Interviewer: The target is the bacterial HTH-type transcriptional repressor CzrA: MTQGPERHAIPSDDALALVADRFRALADPLRLRLLRELMDGERSVQELVSRTGILQPSVSKHLAVLRAEGIVLRRPRGASVFYSIADPSVLELCEIVCRGLERRLSGHLEALSRPATRRSARR

The starting antibody Fv, numbered sequentially along each chain, is: VH: QVQLKESGPGLVQPSQTLSLTCTVSGFSLFWHSVNWVRQATGRGLEWMGGVDASGDTYYNSALKSRLTITRDTSKSQVFLKMHSLQSEDTATYYCARPVVLEGAPFPVMDAWGQGTTVTVSS VL: DIQMTQSPASLSASLGETVTIECRASEDIEDNLAWYQQKPGKSPQLLIYNADNLFTGVPSRFSGSGSGTQYSLKINSLQSEDVASYFCQHNDLESTTFGGGTKLELK

Predicted starting complex, target first:
């Protein structure tokens, strides 16, 4: 049955590729720093450079990656270009991941903080 | 679930320093700003200032000379200190979280604490 | 810099009436305006953002409109739970400004 379900479009596989592309756009510490700076509203490229210390060509390149995935919106205004969060659901995702990481790291810190047994000292 | 809760003294004397704490849960200060807003009885809302996810602070220019906002990200706490209290500083003090919502380039405060009432009297 | 002037300061209306509250900005704020409701003894709650977007869970009898410097909040078919103070808000990256508020009461 080659005309069957296996040969027809597999929309879930195409959707997974789109989902993966969005995760790839987030998989960079510099892009995450830029997103964090946009949490309070739109900022110019110059302001993002000033606040992050990332050189302007790199800021522009990273913003283009985020924009291509619809995560940020670009708005030219006179001589300046401004960026803002276009898709706030991405920030919810980052929040969930951060909370999960914090729980895992706190568990490791608690395990390391537990007093060692004093068996050798007693013997 | 997103929550903010203010705590601190209810009664302080004039000229003293107010110290308030906002304890947050359900979101991370690594990603979100927290703002302070106060309201005198029967009056409007006055934005006091805030601290953003990068740790930068913003102040109402009318209060800036006597106001300090700090945070401890690991404790999920934001602090407000205001010096030289006067009777007109009697108010309910709120902390609130700004967020960017779909379709809008600027944040709005979608979550507020219950507020804490501070009375300044001799 | 930007000033928000809200009117009226207080307002009485009957159940089922339509009421309108106004907010004027000192300059064009490009729809960066929100409306908050504060019921007696409670914290403010977001109603409308970006001038006309209804926040999740807010009844459809609330609506926002306007552009430039002039914005309005409308409440259709007023209900008893709508007794509250209403505030408009504008912000930029470094500051936030609230309107003076409108206290709505039932006749």
């Amino acid at each position: 049955m080659t005309q069957g379900p296996e040969r027809h479009a597999i929309p879930s596989d195409d959707a997974l590729a789109l989902v993966a592309d969005r995760f790839r756009a987030l998989a960079d510490p510099l892009r995450l720093r830029l997103l964090r700076e946009l949490m309070d509203g739109e900022r110019s490229v110059q302001e993002l450079v000033s606040r992050t210390g990332i050189l302007q060509p790199s800021v522009s390149k990273h913003l283009a990656v985020l924009r291509a995935e619809g995560i940020v919106l670009r708005r030219p205004r006179g001589a300046s270009v401004f960026y803002s969060i276009a898709d706030p659901s991405v920030l919810e995702l980052c929040e969930i991941v951060c909370r999960g990481l914090e729980r895992r790291l706190s568990g490791h810190l608690e395990a390391l903080s537990r007093p060692a047994t004093r068996r050798s000292a007693r013997r | 679930q997103v929550q903010l809760k203010e705590s601190g003294p209810g009664l302080v004397q004039p000229s003293q320093t107010l110290s308030l704490t906002c304890t947050v849960s359900g979101f991370s200060l690594f990603w979100h700003s927290v703002n302070w807003v106060r309201q005198a009885t029967g009056r409007g809302l006055e934005w006091m200032g805030g601290v953003d996810a990068s740790g930068d602070t913003y102040y109402n220019s009318a209060l800036k000379s006597r106001l300090t906002i700090t945070r401890d990200t690991s404790k999920s706490q934001v602090f407000l200190k205001m010096h030289s209290l006067q009777s007109e500083d009697t108010a309910t003090y709120y902390c609130a979280r700004p967020v960017v919502l779909e379709g809008a380039p600027f944040p709005v405060m979608d979550a507020w604490g219950q507020g804490t009432t501070v009375t300044v009297s001799s | 810099d930007i000033q928000m002037t809200q009117s009226p300061a207080s307002l009485s209306a009957s159940l089922g009436e339509t009421v309108t509250i106004e907010c004027r900005a000192s300059e064009d704020i490009e729809d960066n305006l929100a409306w908050y409701q504060q019921k007696p003894g409670k914290s403010p709650q977001l109603l409308i953002y970006n001038a006309d977007n209804l926040f999740t869970g807010v009844p459809s009898r609330f609506s926002g409109s306007g552009s430039g410097t002039q914005y309005s909040l409308k409440i259709n078919s007023l209900q008893s739970e709508d007794v509250a103070s209403y505030f408009c808000q504008h912000n930029d990256l470094e500051s936030t400004t609230f309107g003076g508020g409108t206290k709505l009461e039932l006749k």

Designer: All structures and binding changes here are computational predictions, not measurements.

Interviewer: Does heavy F27Y improve binding to the target?

Designer: No, it is a predicted regression. Both rings only graze target Glu95 and Arg99 from CDR-H1, so the contacts don't explain the cost of the added hydroxyl.

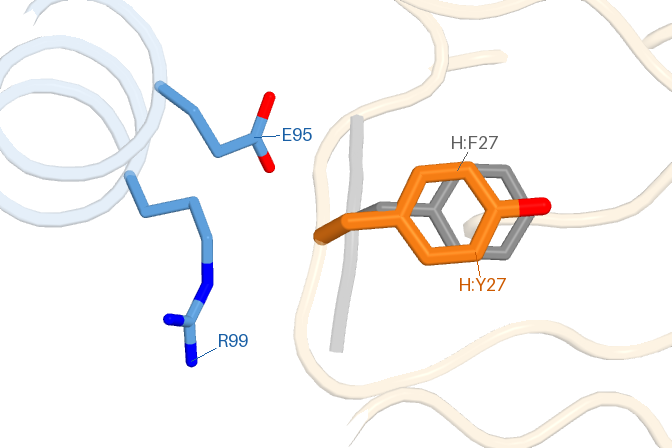
Heavy F27Y near target Glu95 and Arg99, with the old side chain gray, the new one orange and target residues blue. Here and below, any dashes link polar atoms that lie close in one sampled model; the text follows the consensus of the predictions, so the two can differ.

Interviewer: Does heavy S28Q with light L93W make the binder less effective?

Designer: Yes, far less, by prediction. In the starting design, heavy Ser28 hydrogen-bonds through its backbone to target Glu95, and light Leu93 rests against target Gly41, Glu42 and Arg43. This candidate cannot be placed reliably. Tryptophan may be too bulky for that target loop, but either substitution could be responsible.

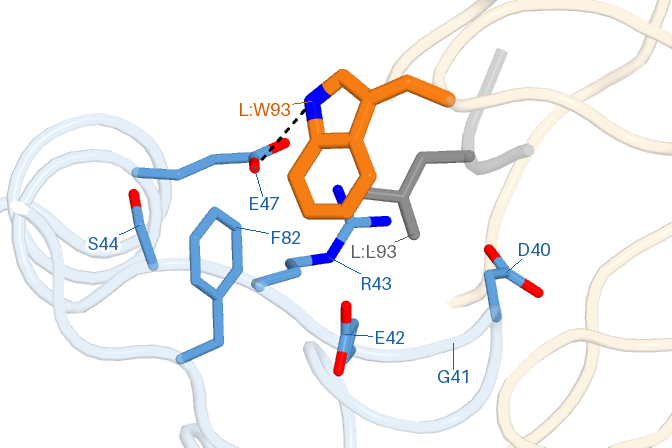
Light L93W beside the target stretch from Asp40 to Ser44.

Interviewer: Is binding better after heavy E102A, or not?

Designer: Not better; it is predicted to be about unchanged. Either side chain in CDR-H3 lies against target Pro88, suggesting the charge is dispensable. Heavy His32 loses contact with target Met39, and the starting design remains the current lead.

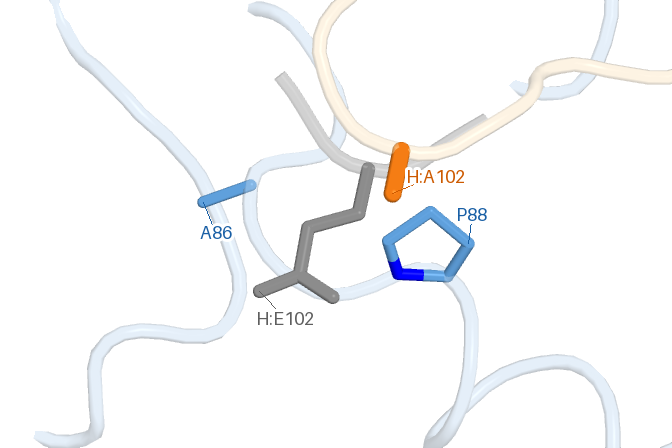
Heavy E102A with target Ala86 and Pro88.

Interviewer: Is heavy F27Y/F106I harmful or helpful to the complex?

Designer: Very harmful, as modelled. Heavy Tyr27 again only brushes the target. In CDR-H3, Phe106 leans on target Glu42, which isoleucine scarcely reaches, and heavy His32 leaves target Met39. Since F27Y alone costs less, losing the broad ring probably adds to the damage.

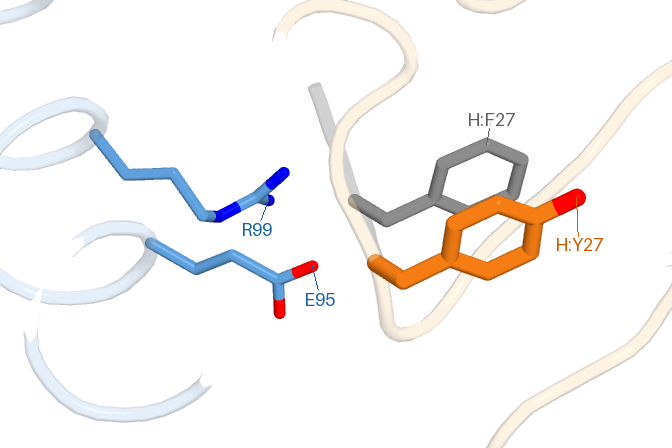
Heavy F27Y with target Glu95 and Arg99.

Interviewer: I need a binder at least as good as the current lead. Does heavy P98G clear that bar?

Designer: No, it is predicted to fall short. Pro98 in CDR-H3 skims target Asp40, while glycine makes no lasting contact. Heavy Asp52 and Ala53 gain contacts with target Asp40, but heavy Ser33 loses its hydrogen bond there, and light Leu93 leaves target Arg43. Glycine's flexibility may let the interface shift unfavorably.

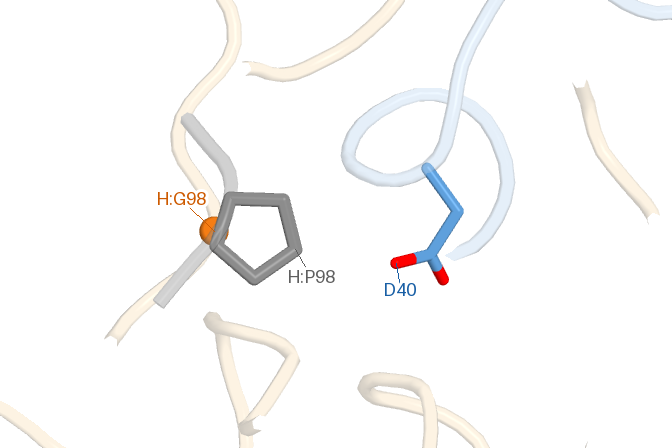
Heavy P98G with target Asp40.

Interviewer: Does heavy S28F represent an improvement?

Designer: Yes, a predicted improvement, and it becomes the current lead. The backbone hydrogen bond to target Glu95 survives, and the ring settles against Glu95, Cys98, Arg99 and Glu102 on a target helix. Long charged side chains offer nonpolar stems, and covering them plausibly outweighs heavy His32 losing target Met39.

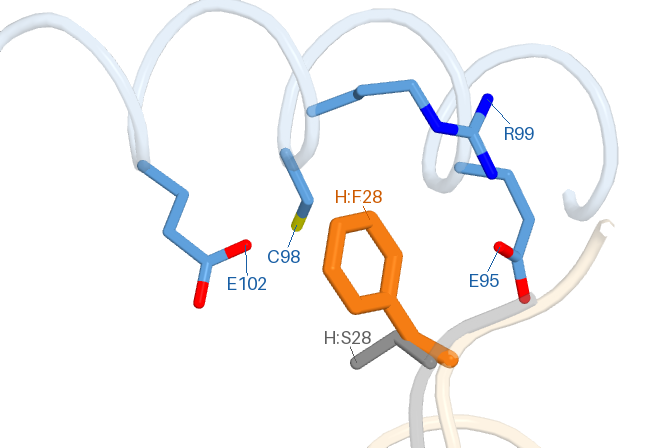
Heavy S28F with target Glu95, Cys98, Arg99 and Glu102.

Interviewer: Does light D92T render the binder less effective?

Designer: No, it is expected to be about equally effective. Neither residue at this CDR-L3 position keeps in touch with the target, and the substitution is not carried forward.

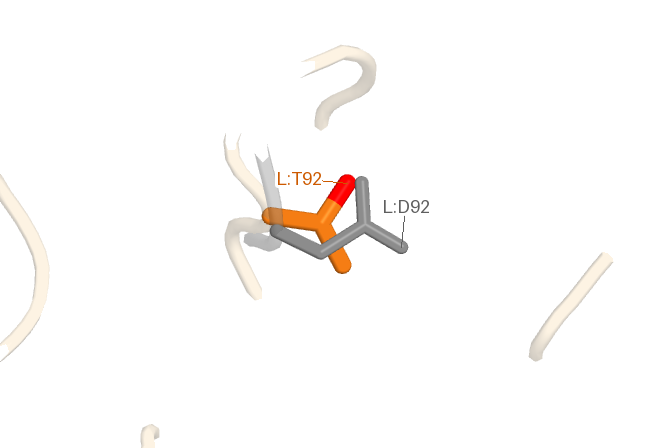
Light D92T, with no target residue close enough to draw.

Interviewer: Is binding better after heavy S33G/P105R/F106Y, or not?

Designer: Not better; computed binding is much the same, so the current lead stays. Heavy Arg105 keeps proline's backbone hydrogen bond to target Glu42 and adds a salt bridge and packing there. It also lies against target Arg75, though that residue and target Arg77 share its positive charge. Heavy Tyr106 meets target Glu42 as phenylalanine does, while heavy Gly33 gives up serine's hydrogen bond to target Asp40. Gains and losses may cancel.

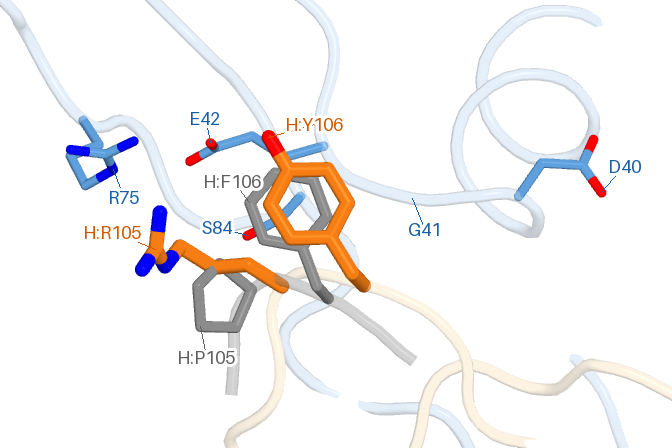
Heavy P105R/F106Y near target Asp40, Glu42 and Arg75.

Interviewer: Is heavy W31V/P105K with light L93T harmful or helpful?

Designer: Severely harmful in the prediction, with no dependable binding arrangement. In the current lead, heavy Trp31 spans target Leu32, Arg36, Cys94, Glu95 and Cys98, a surface valine is probably too small to cover. But heavy Pro105 and light Leu93 both engage the target's Asp40 to Arg43 loop, so the blame can't be separated.

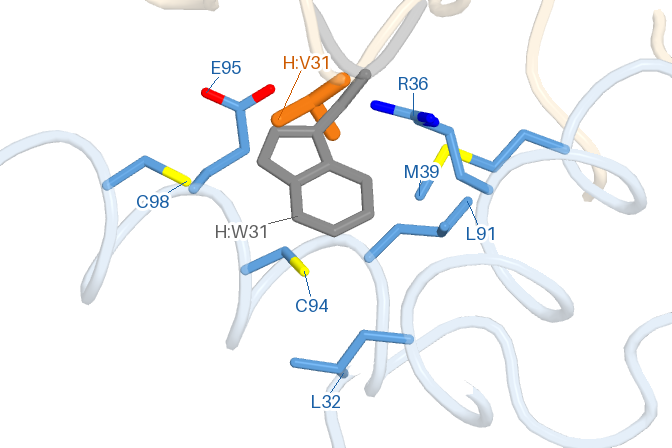
Heavy W31V among target Leu32, Arg36, Cys94, Glu95 and Cys98.

Interviewer: Does heavy F30L/A53P at least match the current lead?

Designer: No, it is predicted to fall far short. Phe30 in CDR-H1 and Ala53 in CDR-H2 both press against target Arg36, and their replacements have no trustworthy placement. Losing an aromatic partner for arginine could matter, as could proline's constraint on the backbone.

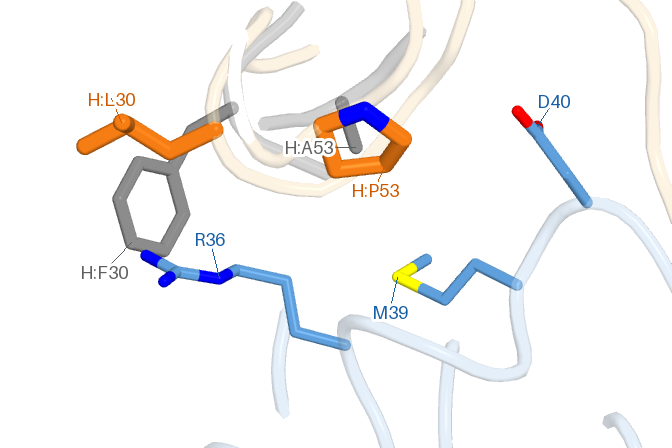
Heavy F30L/A53P with target Arg36, Met39 and Asp40.

Interviewer: Is heavy F27K an improvement in binding?

Designer: No, a computed regression. Lysine makes more contact than phenylalanine, forming a salt bridge with target Glu92 and lying against target Glu95. However, heavy Trp31 loses its packing with target Leu32 and Glu95. With tyrosine also unfavorable, Phe27 may serve to support the shape of CDR-H1.

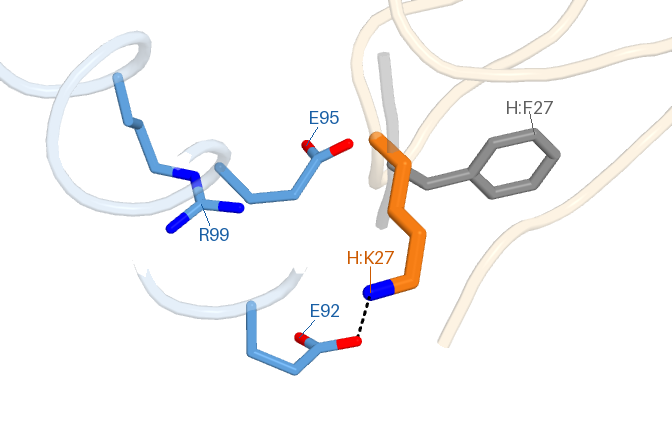
Heavy F27K with target Glu92, Glu95 and Arg99.

Interviewer: Does heavy S33G/P105R/P107A make the binder less effective?

Designer: No, it is modelled as more effective and becomes the current lead. Heavy Gly33 again forfeits the bond to target Asp40, and heavy Arg105 again pairs with target Glu42. Heavy Ala107 keeps proline's packing against target Asp40 and adds a backbone-to-backbone hydrogen bond, while heavy Val100 also reaches that residue. Alanine has the amide hydrogen proline lacks, a plausible explanation, though no candidate isolates it.

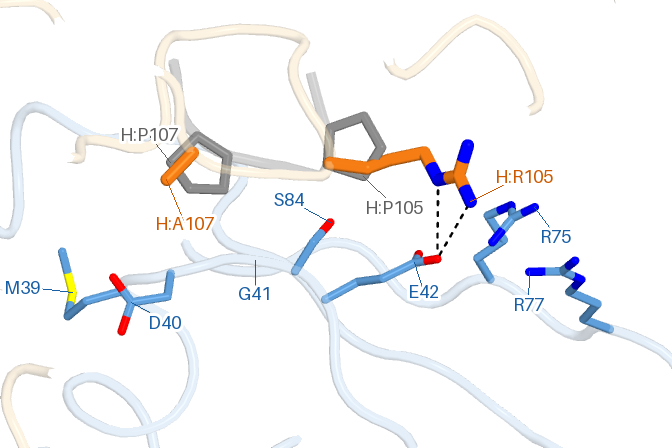
Heavy P105R/P107A near target Asp40, Glu42, Arg75 and Arg77.

Interviewer: Is binding better after heavy P98R/V99A, or not?

Designer: Better, yes, by prediction, and this is now the current lead. Where proline only skims target Asp40, heavy Arg98 lies against it and forms a salt bridge. Heavy Asp52 and Ala53 also gain contacts there, although heavy Phe28 loses packing with target Glu95, and heavy Trp31 with target Leu32. Heavy position 99 has no stable contact either way, so the charge pairing is the likelier cause, though unproven.

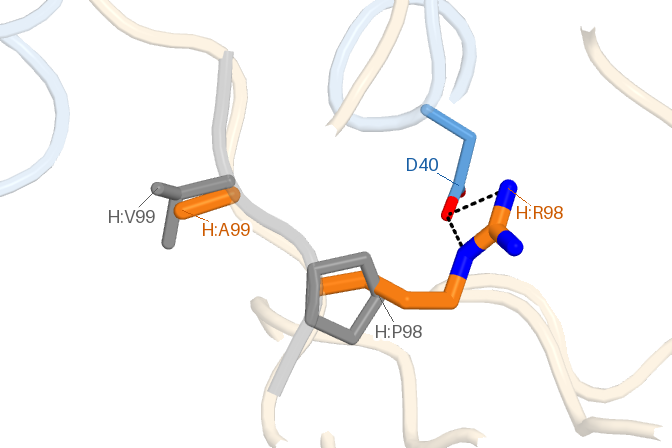
Heavy P98R/V99A with target Asp40.

Interviewer: Does heavy H32R/V108G harm or help the complex?

Designer: Neither; it is predicted to be roughly neutral and isn't kept. Heavy His32 grazes target Met39 and Glu95, whereas arginine rests on target Leu91. Heavy position 108 stays out of steady contact. Around target Asp40, heavy Arg98 gains a hydrogen bond while heavy Val100 and Ala107 let go, apparently an even trade.

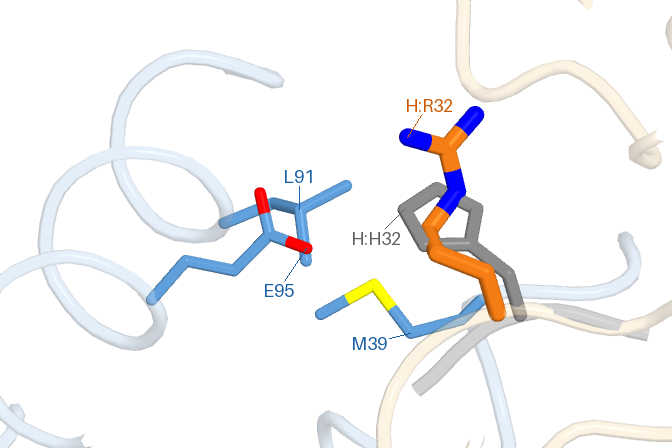
Heavy H32R with target Met39, Leu91 and Glu95.

Interviewer: Does heavy D56A/R98Y clear the bar set by the current lead?

Designer: No, its computed binding falls short. Two salt bridges disappear: heavy Asp56 with target Arg51, and heavy Arg98 with target Asp40. The neutral replacements hardly reach those partners, and either loss could contribute.

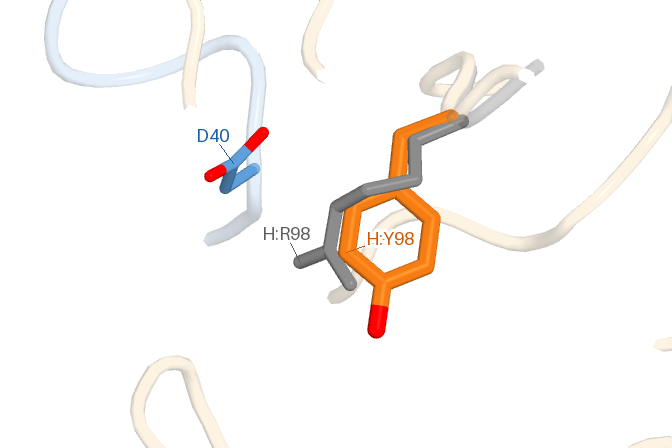
Heavy R98Y with target Asp40.

Interviewer: Does heavy S54N/R98N improve binding?

Designer: No, the prediction is a regression. Asn54 in CDR-H2 keeps serine's hydrogen bond to target Glu37 and adds one to target Arg36. Heavy Asn98, though, offers target Asp40 a hydrogen bond in place of a salt bridge, and target Glu42 loses both its salt bridge with heavy Arg105 and its packing with heavy Phe106. Weaker charge pairing may outweigh the additions.

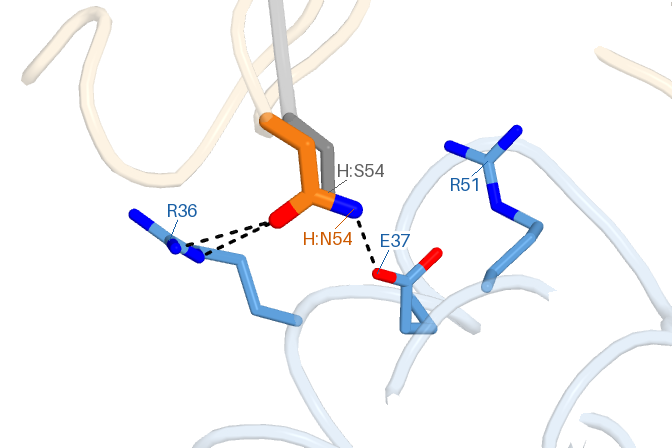
Heavy S54N with target Arg36, Glu37 and Arg51.

Interviewer: Which design comes out best overall?

Designer: The one carrying heavy S28F/S33G/P98R/V99A/P105R/P107A, predicted to bind far better than the start, with a confidently modelled interface: VH: QVQLKESGPGLVQPSQTLSLTCTVSGFFLFWHGVNWVRQATGRGLEWMGGVDASGDTYYNSALKSRLTITRDTSKSQVFLKMHSLQSEDTATYYCARRAVLEGARFAVMDAWGQGTTVTVSS VL: DIQMTQSPASLSASLGETVTIECRASEDIEDNLAWYQQKPGKSPQLLIYNADNLFTGVPSRFSGSGSGTQYSLKINSLQSEDVASYFCQHNDLESTTFGGGTKLELK

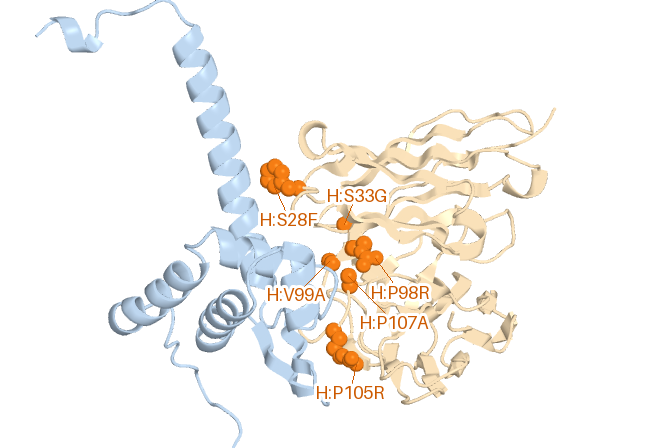
The final complex, with the target pale blue, the binder pale orange and side chains that differ from the start as orange spheres.

Interviewer: What does this target want from a binder?

Designer: The predictions favor aromatic side chains against its helices: heavy Phe28 on target Cys98, Arg99 and Glu102, heavy Phe30 on target Arg36, and heavy Trp31 reaching from there to target Cys94 and Cys98.

At the target's acidic loop, they favor heavy Arg98 and Arg105 pairing with Asp40 and Glu42, a ring at heavy 106, and a backbone free to hydrogen-bond at heavy 107, although that evidence comes from combined substitutions. Light Leu93 covers the same loop, while heavy Asp52 and Asp56 supply negative charge for target Arg51.

They argue against replacing heavy Phe27 with tyrosine or lysine, putting glycine at heavy 98, and combinations that shrink the contacting aromatics, replace light Leu93 or remove the salt bridge to target Asp40.